# Side-chain recognition between a nanobody and a Lar family protein

The target was a Lar family restriction alleviation protein from Maricaulaceae, possibly one domain of it: MTIEEFKYMLPCPICGGQFQCGPHRYEGHTLDVYRVHVCGGCELGNHDGWGREHEAKLIALCERNGESIPERLPNGLLPFNPPRRRG

The starting nanobody was: DVQLVESGGGLVQPGGSLRLSCAASGDVRRILYTGWYRQAPGKQRELVATIDNNGGTNYADSVKGRFTISRDNAKNTVYLQMNSLRPEDTAVYYCNADKLLLTAVLEEYWGQGTLVTVSS

This is the structural model for those sequences.
Amino acid sequence: MTIEEFKYMLPCPICGGQFQCGPHRYEGHTLDVYRVHVCGGCELGNHDGWGREHEAKLIALCERNGESIPERLPNGLLPFNPPRRRG
Amino acid sequence: DVQLVESGGGLVQPGGSLRLSCAASGDVRRILYTGWYRQAPGKQRELVATIDNNGGTNYADSVKGRFTISRDNAKNTVYLQMNSLRPEDTAVYYCNADKLLLTAVLEEYWGQGTLVTVSS
Repeated sequence: MTIEEFKYMLPCPICGGQFQCGPHRYEGHTLDVYRVHVCGGCELGNHDGWGREHEAKLIALCERNGESIPERLPNGLLPFNPPRRRG
Repeated sequence: DVQLVESGGGLVQPGGSLRLSCAASGDVRRILYTGWYRQAPGKQRELVATIDNNGGTNYADSVKGRFTISRDNAKNTVYLQMNSLRPEDTAVYYCNADKLLLTAVLEEYWGQGTLVTVSS
């Protein structure tokens, strides 16, 4: 049995939900400053800013990555997928 | 676990062309994005072009219409075709790649750089 014969399912690092990321379908979204790939449910639910229950994880990701915490949206939430600052 | 090696840099006159190559080796599974950055002396590193797994491309405004990024999956190699070169294109060009780990975390890799000098 080889892994190439099955759908490649990964747990979303934010919500824990499963999503397919390979070999033939790539679900979800890559997040630039946070440096993770999240499920489609996270995009749908957090497109206008991350729900506050997720802030600690997102802040921890920025710290791990050596990135500044992104500027919050006018609604006070962290942005869903802000670009990394280019040095 | 992934090694990126750039080649193809050199000295060229304004209006000339060069093709840069970025060969990836090691465990190249799940490289989702590959790109080219450049850095001129005393300047900040800037994005030049990216290519994703679906063939989607993105270019800096300063190079649109002159540079083309492409990929040969059989060779695990990404190319940057640079045409109509200008002195302001002079820089060290770096290859960069994002690999998706099984934890859904991205791991970033950089090459050593290749020098492009555009001078009359």

The site combined target strands bearing Leu10, Cys21, Thr30, Arg35 and His37 with loops bearing Pro13, Tyr26 and an arginine-rich tail. All structures and binding outcomes here were computed, and none was measured experimentally. Numbering is sequential along each chain and follows no antibody scheme. Mutated residues belong to the nanobody, and the partners they touch belong to the target.

Round 1. R29N/L32F changed two CDR1 residues: Arg29, which had no steady contact, and Leu32, which packed on Tyr26 and His37. Predicted affinity went up, and the variant became the working design. Phe32 kept both partners and added Cys21, while Asn29 stayed unengaged and the binder's Tyr33 left Thr30. A larger ring may have suited this aromatic patch, though neither mutation was tested alone.

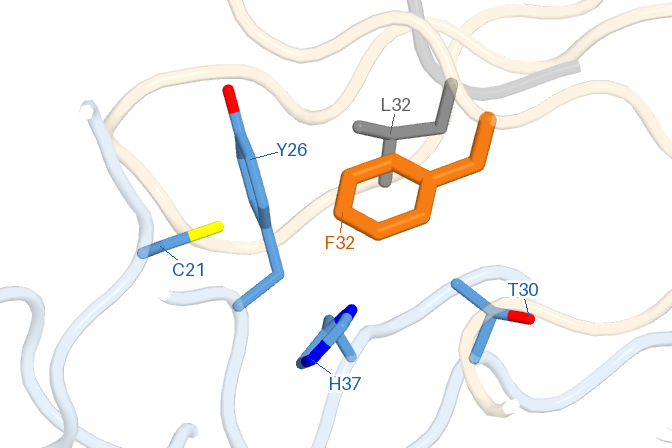
L32F beside target Cys21, Tyr26, Thr30 and His37, with the old side chain gray, the new one orange and target residues blue. These views use one predicted model apiece and draw its polar contacts as dashes; some don't hold up in repeat predictions, and the text doesn't count them.

Round 2. N54R replaced a CDR2 asparagine that grazed Gly28 and His29. Predicted binding held steady, and the working design stood. Arg54 packed on Tyr26 and hydrogen-bonded to its backbone. The binder's Tyr33 regained Thr30 but its Leu106 lost Val36, so gains and losses may have cancelled.

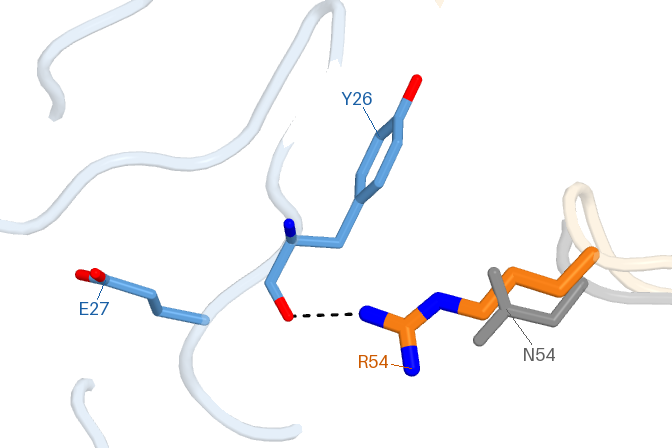
N54R near target Tyr26 and Glu27, with the old binder laid onto the new pose.

Round 3. L100T/L106Y altered two CDR3 leucines. Leu100 had packed on Leu10, Cys21 and His37; Leu106 had packed on Thr30, Arg35 and Val36, with a backbone hydrogen bond to Arg35. The predicted interface was far worse than the working design's, and the pair was dropped. No reliable pose emerged. Threonine may have been too small and polar, or tyrosine too bulky.

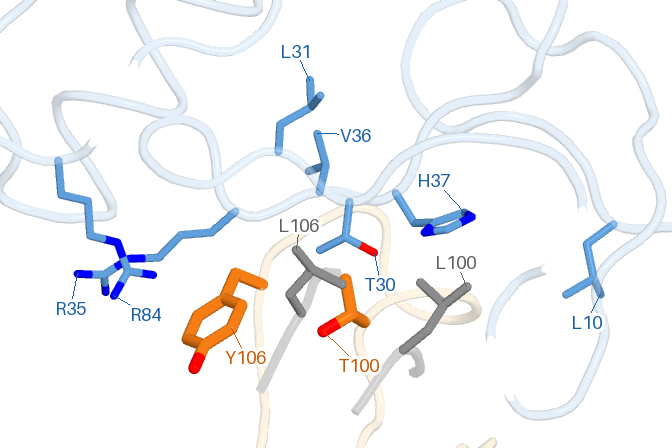
L100T/L106Y with target Leu10, Thr30, Arg35, Val36 and His37.

Round 4. R30Y/F32L replaced Arg30, which brushed Tyr8 and Cys21, and Phe32, which lay against Cys21, Tyr26 and His37. The nanobody was expected to bind as before, and neither mutation was kept. Tyr30 packed on Tyr8, Leu32 held all three partners, and the binder's Asn53 reached Tyr26. A ring at position 32 thus seemed dispensable, at least alongside Tyr30.

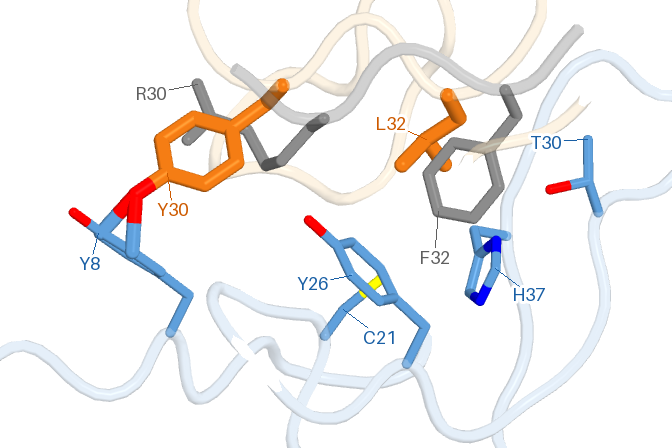
R30Y/F32L with target Tyr8, Cys21, Tyr26 and His37.

Round 5. N54S/L101M changed two peripheral residues, Asn54 near Gly28 and His29, and Leu101 at the edge of Leu10. Predicted affinity went down, and the variant was set aside. Ser54 had no steady partner, Met101 only skimmed Leu10, and the binder's Leu106 lost Val36. That loss had been harmless in round 2, so the contacts left the decline unexplained.

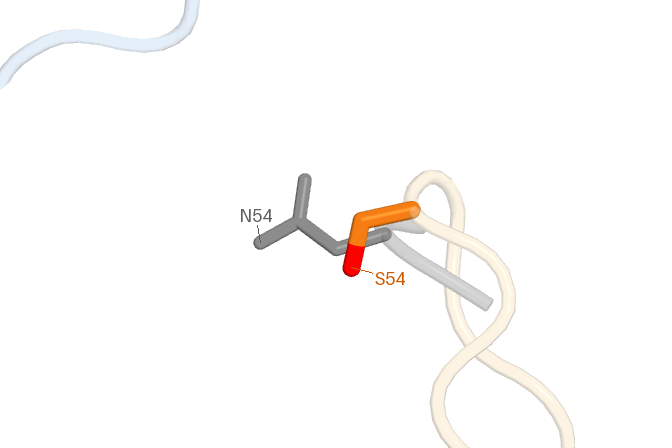
N54S, with the old binder laid onto the new pose and no target residue close enough to draw.

Round 6. F32Y/N54L added a hydroxyl to the ring touching Cys21, Tyr26 and His37, and again replaced the loosely engaged Asn54. Modelled binding was level, leaving the working design unchanged. Tyr32 lost His37, Leu54 packed on Tyr26, and the binder's Ala104 gained Phe19, apparently an even trade.

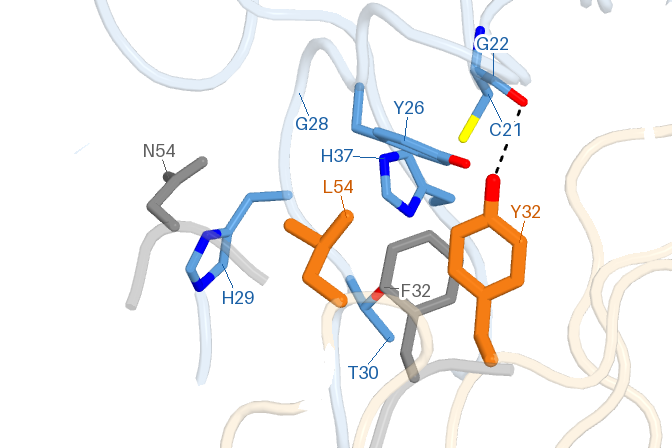
F32Y/N54L with target Cys21, Tyr26, Gly28, His29 and His37.

Round 7. N54G/A104Q removed the side chain near Gly28 and His29 and lengthened Ala104, which packed on Pro13 and shared a backbone hydrogen bond with His37. The predicted interface was better, and this became the working design. Gly54 made no steady contact, while Gln104 kept alanine's interactions and added packing on Leu10, Cys21 and His37. The binder's Leu100 traded Leu10 and Cys21 for Tyr26, its Phe32 left Cys21, its Leu102 gained Leu10, and its Arg30 bonded to the Cys21 backbone. Glutamine plausibly filled space that alanine left open, although glycine may have contributed.

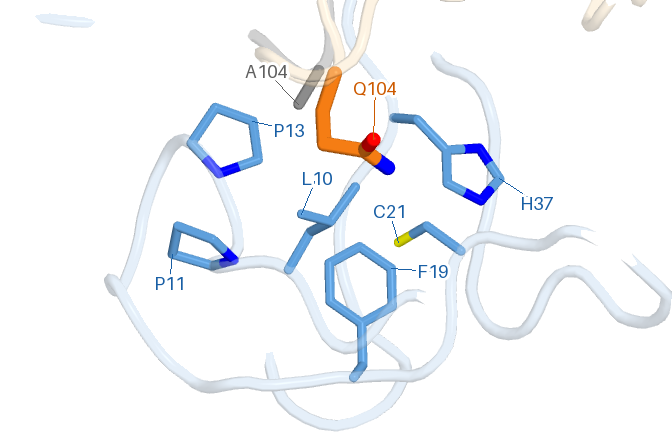
A104Q among target Leu10, Pro11, Pro13, Phe19, Cys21 and His37.

Round 8. L100N/Q104L replaced Leu100, then on Tyr26 and His37, and Gln104, on Leu10, Pro13, Cys21 and His37. The nanobody was predicted to bind far more loosely, and both mutations were discarded. Its position became uncertain. Asparagine may have been a poor partner for the rings, or branched leucine a poor fit for glutamine's space.

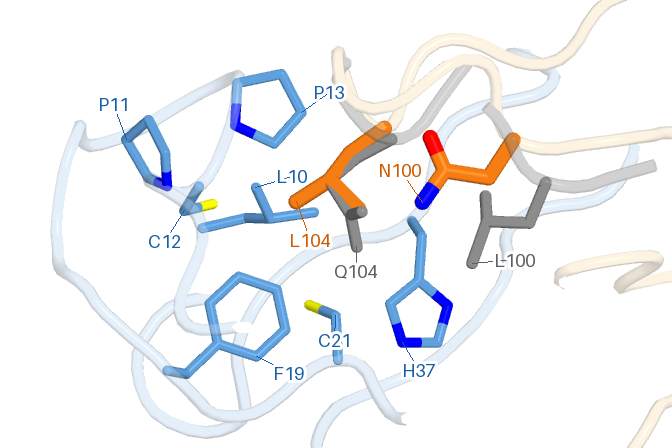
L100N/Q104L with target Leu10, Pro13, Phe19, Cys21 and His37.

Round 9. N58E put a negative charge at a CDR2 position with no steady contact. Predicted affinity stayed flat, and the mutation was not retained. Glu58 found no partner despite the basic tail nearby. The binder's Arg30 gained Tyr26, while its framework Tyr37 lost packing and a hydrogen bond with Arg86.

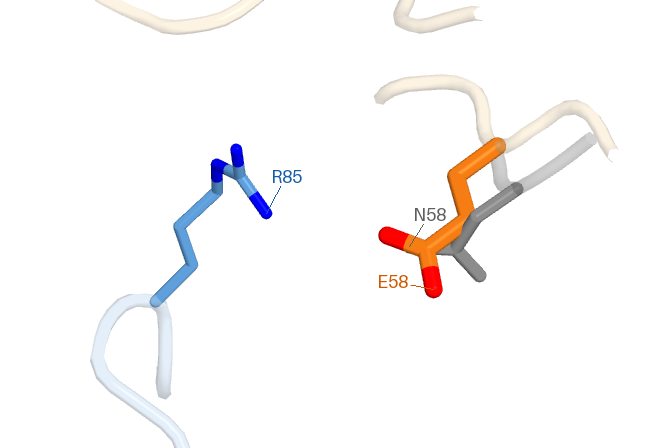
N58E near target Arg85.

Round 10. F32I/Q104G replaced the ring on Tyr26 and His37 and deleted the side chain spanning Leu10, Pro13, Cys21 and His37. Computed binding was much lower, so the working design stayed. The model could not place the binder with confidence. Glycine presumably gave up packing and loosened the loop, though isoleucine could also have been responsible.

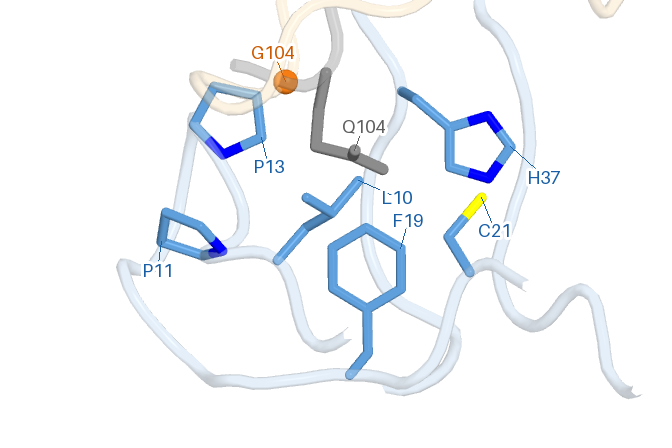
Q104G with target Leu10, Pro13, Cys21 and His37.

Round 11. D98W/E107Y exchanged two CDR3 acids for aromatics. Asp98 had formed a salt bridge with Arg35, which Glu107 only grazed. The modelled interface was far poorer, and the pair was rejected. No dependable pose remained. Lost charge pairing was a likely cause, with crowding by the rings another possibility.

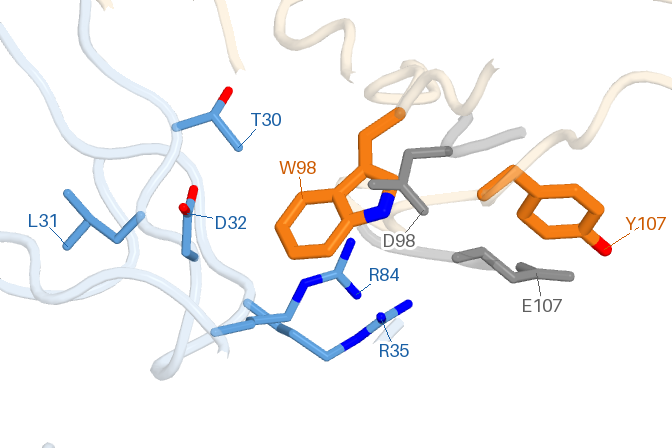
D98W/E107Y with target Thr30, Asp32, Arg35 and Arg84.

Round 12. F32Y/L102D changed Phe32, on Tyr26 and His37, and Leu102, on Tyr8 and Leu10. Much looser binding was predicted, and neither mutation went forward. The complex had no well-defined arrangement. Since Tyr32 had been tolerated in round 6, albeit in another background, suspicion fell on placing a carboxylate against a hydrophobic surface.

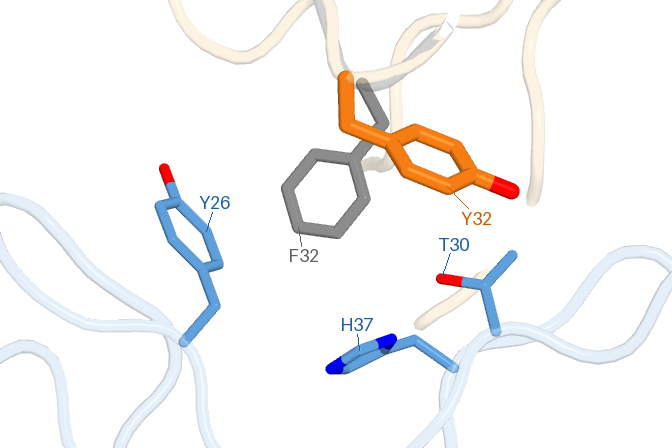
F32Y near target Tyr26, Thr30 and His37, with the variant laid onto the earlier design's pose.

Round 13. L102M/L106D replaced the leucine on Tyr8 and Leu10 and the leucine on Thr30 and Arg35. Predicted affinity fell sharply, and the variant was abandoned. No trustworthy pose was found. Methionine was the milder change, suggesting that position 106 needed nonpolar packing more than an opposite charge beside Arg35.

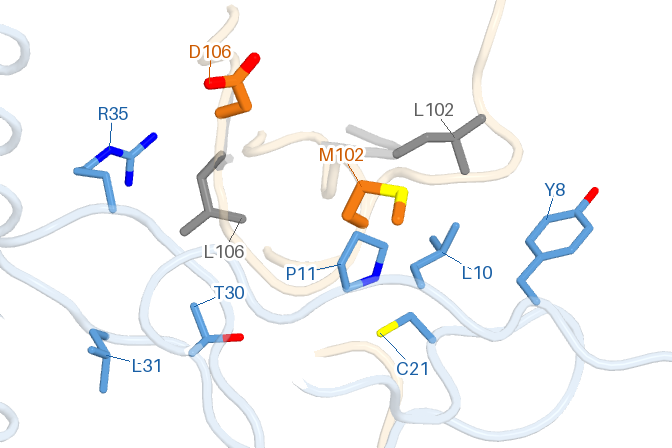
L102M/L106D with target Tyr8, Leu10, Thr30 and Arg35, with the variant laid onto the earlier design's pose.

Round 14. L102R/Q104G changed both residues that packed on Leu10, with Leu102 also touching Tyr8, and Gln104 also touching Pro13, Cys21 and His37. Expected binding was far lower, and the working design was kept. The pose shifted: Arg102 only brushed Leu10 and Pro11, and Gly104 retained just its backbone bond to His37. The binder's Leu100 returned to Leu10 and Cys21, but its Arg30 lost the bond to Cys21 and its Tyr37 left Arg86. Backbone pairing apparently could not make up for the lost packing.

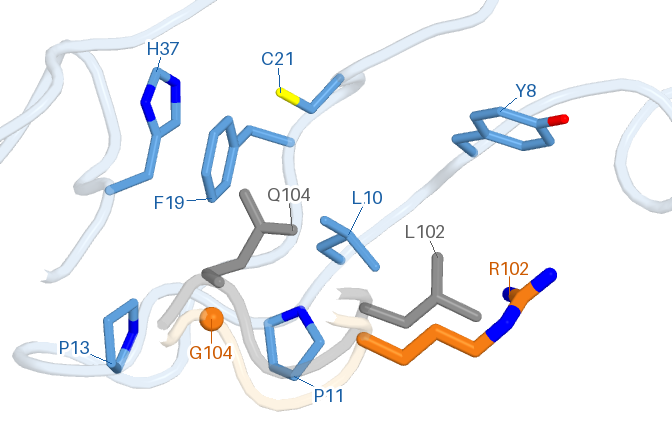
L102R/Q104G with target Tyr8, Leu10, Pro11, Pro13 and His37.

Round 15. F32W/L106K enlarged the ring on Tyr26 and His37 and replaced the leucine on Thr30 and Arg35. The computed interface was much worse, and the pair was not adopted. No convincing pose resulted. Lysine may have been repelled by Arg35, or tryptophan may have been too large.

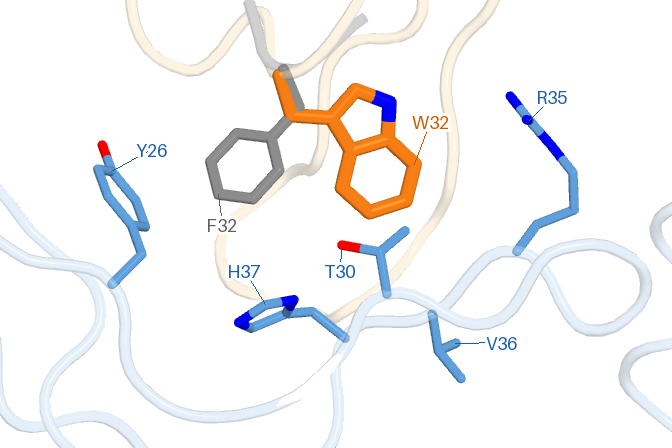
F32W near target Tyr26, Thr30, Arg35 and His37, with the variant laid onto the earlier design's pose.

Round 16. Y33F removed the hydroxyl from a CDR1 tyrosine that packed on Thr30. The nanobody was predicted to bind far more tightly, and this became the working design. Phe33 itself had no steady contact. The binder's Arg30 gained Tyr26 and its Leu106 gained Val36, while its Leu102 lost Leu10 and its Gln104 lost packing on His37. The gain belonged to this single mutation, but the contacts did not explain its size. Losing the hydroxyl perhaps let the loops settle differently.

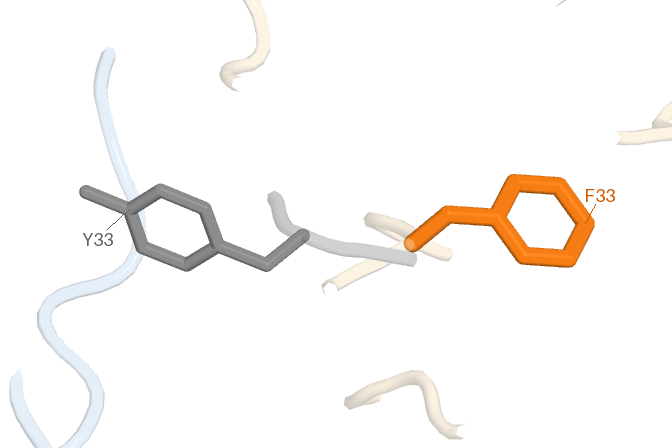
Y33F, with the old binder laid onto the new pose and no target residue close enough to draw.

Round 17. G54S/L100H replaced Gly54, which skirted His29, and Leu100, by then on Phe19 and His37. Predicted affinity dropped steeply, and the variant was declined. Ser54 made no steady contact. His100 packed on Tyr26 and His37 and hydrogen-bonded to Tyr26, but lost Phe19, and the binder's Arg30 left Tyr26. A polar bond may have been poor compensation for hydrophobic packing, although Ser54 had also accompanied the decline in round 5.

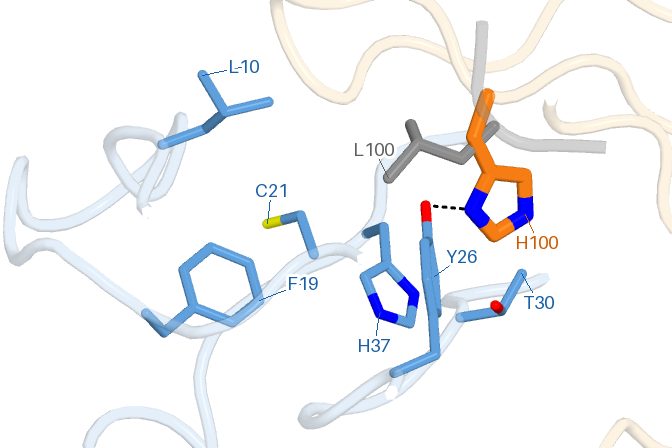
L100H with target Leu10, Phe19, Cys21, Tyr26 and His37.

The best design came from round 16 and carried R29N/L32F/Y33F/N54G/A104Q. It was predicted to bind far better than the start, with moderate confidence in the modelled interface: DVQLVESGGGLVQPGGSLRLSCAASGDVNRIFFTGWYRQAPGKQRELVATIDNGGGTNYADSVKGRFTISRDNAKNTVYLQMNSLRPEDTAVYYCNADKLLLTQVLEEYWGQGTLVTVSS

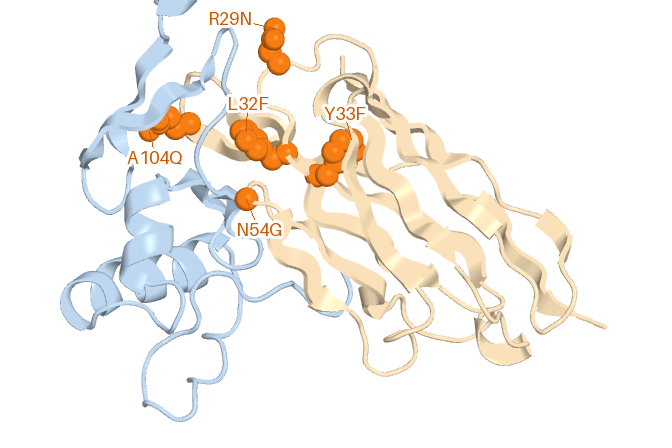
The final complex, with the target pale blue, the binder pale orange and side chains differing from the start as orange spheres.

The predictions favored a largely nonpolar CDR3 surface with acids beside it. In the final model, the binder's Leu100 packed on target Phe19 and His37, and its Leu106 on Thr30, Arg35 and Val36. Its Gln104 offered both length and polarity, lying on Leu10 and bonding to the Pro11 backbone. The binder's Asp98 paired with Arg35 despite the nearby target Asp32, and its Glu108, never varied, paired with Arg84.

Around target Tyr26, the favored design placed Asn29 for a hydrogen bond and Arg30 and Phe32 for packing, although leucine or tyrosine at binder position 32 was tolerated in some pairings. Phenylalanine over tyrosine at binder position 33 was the best-isolated preference, while extra contacts from position 54 brought no predicted gain. The predictions argued against polar residues at binder position 100, charges at 102 or 106, tyrosine at 106, glycine at 104, serine at 54, and aromatics replacing the acids at 98 and 107. All of these cautions came from paired mutations, so none was established for one residue alone.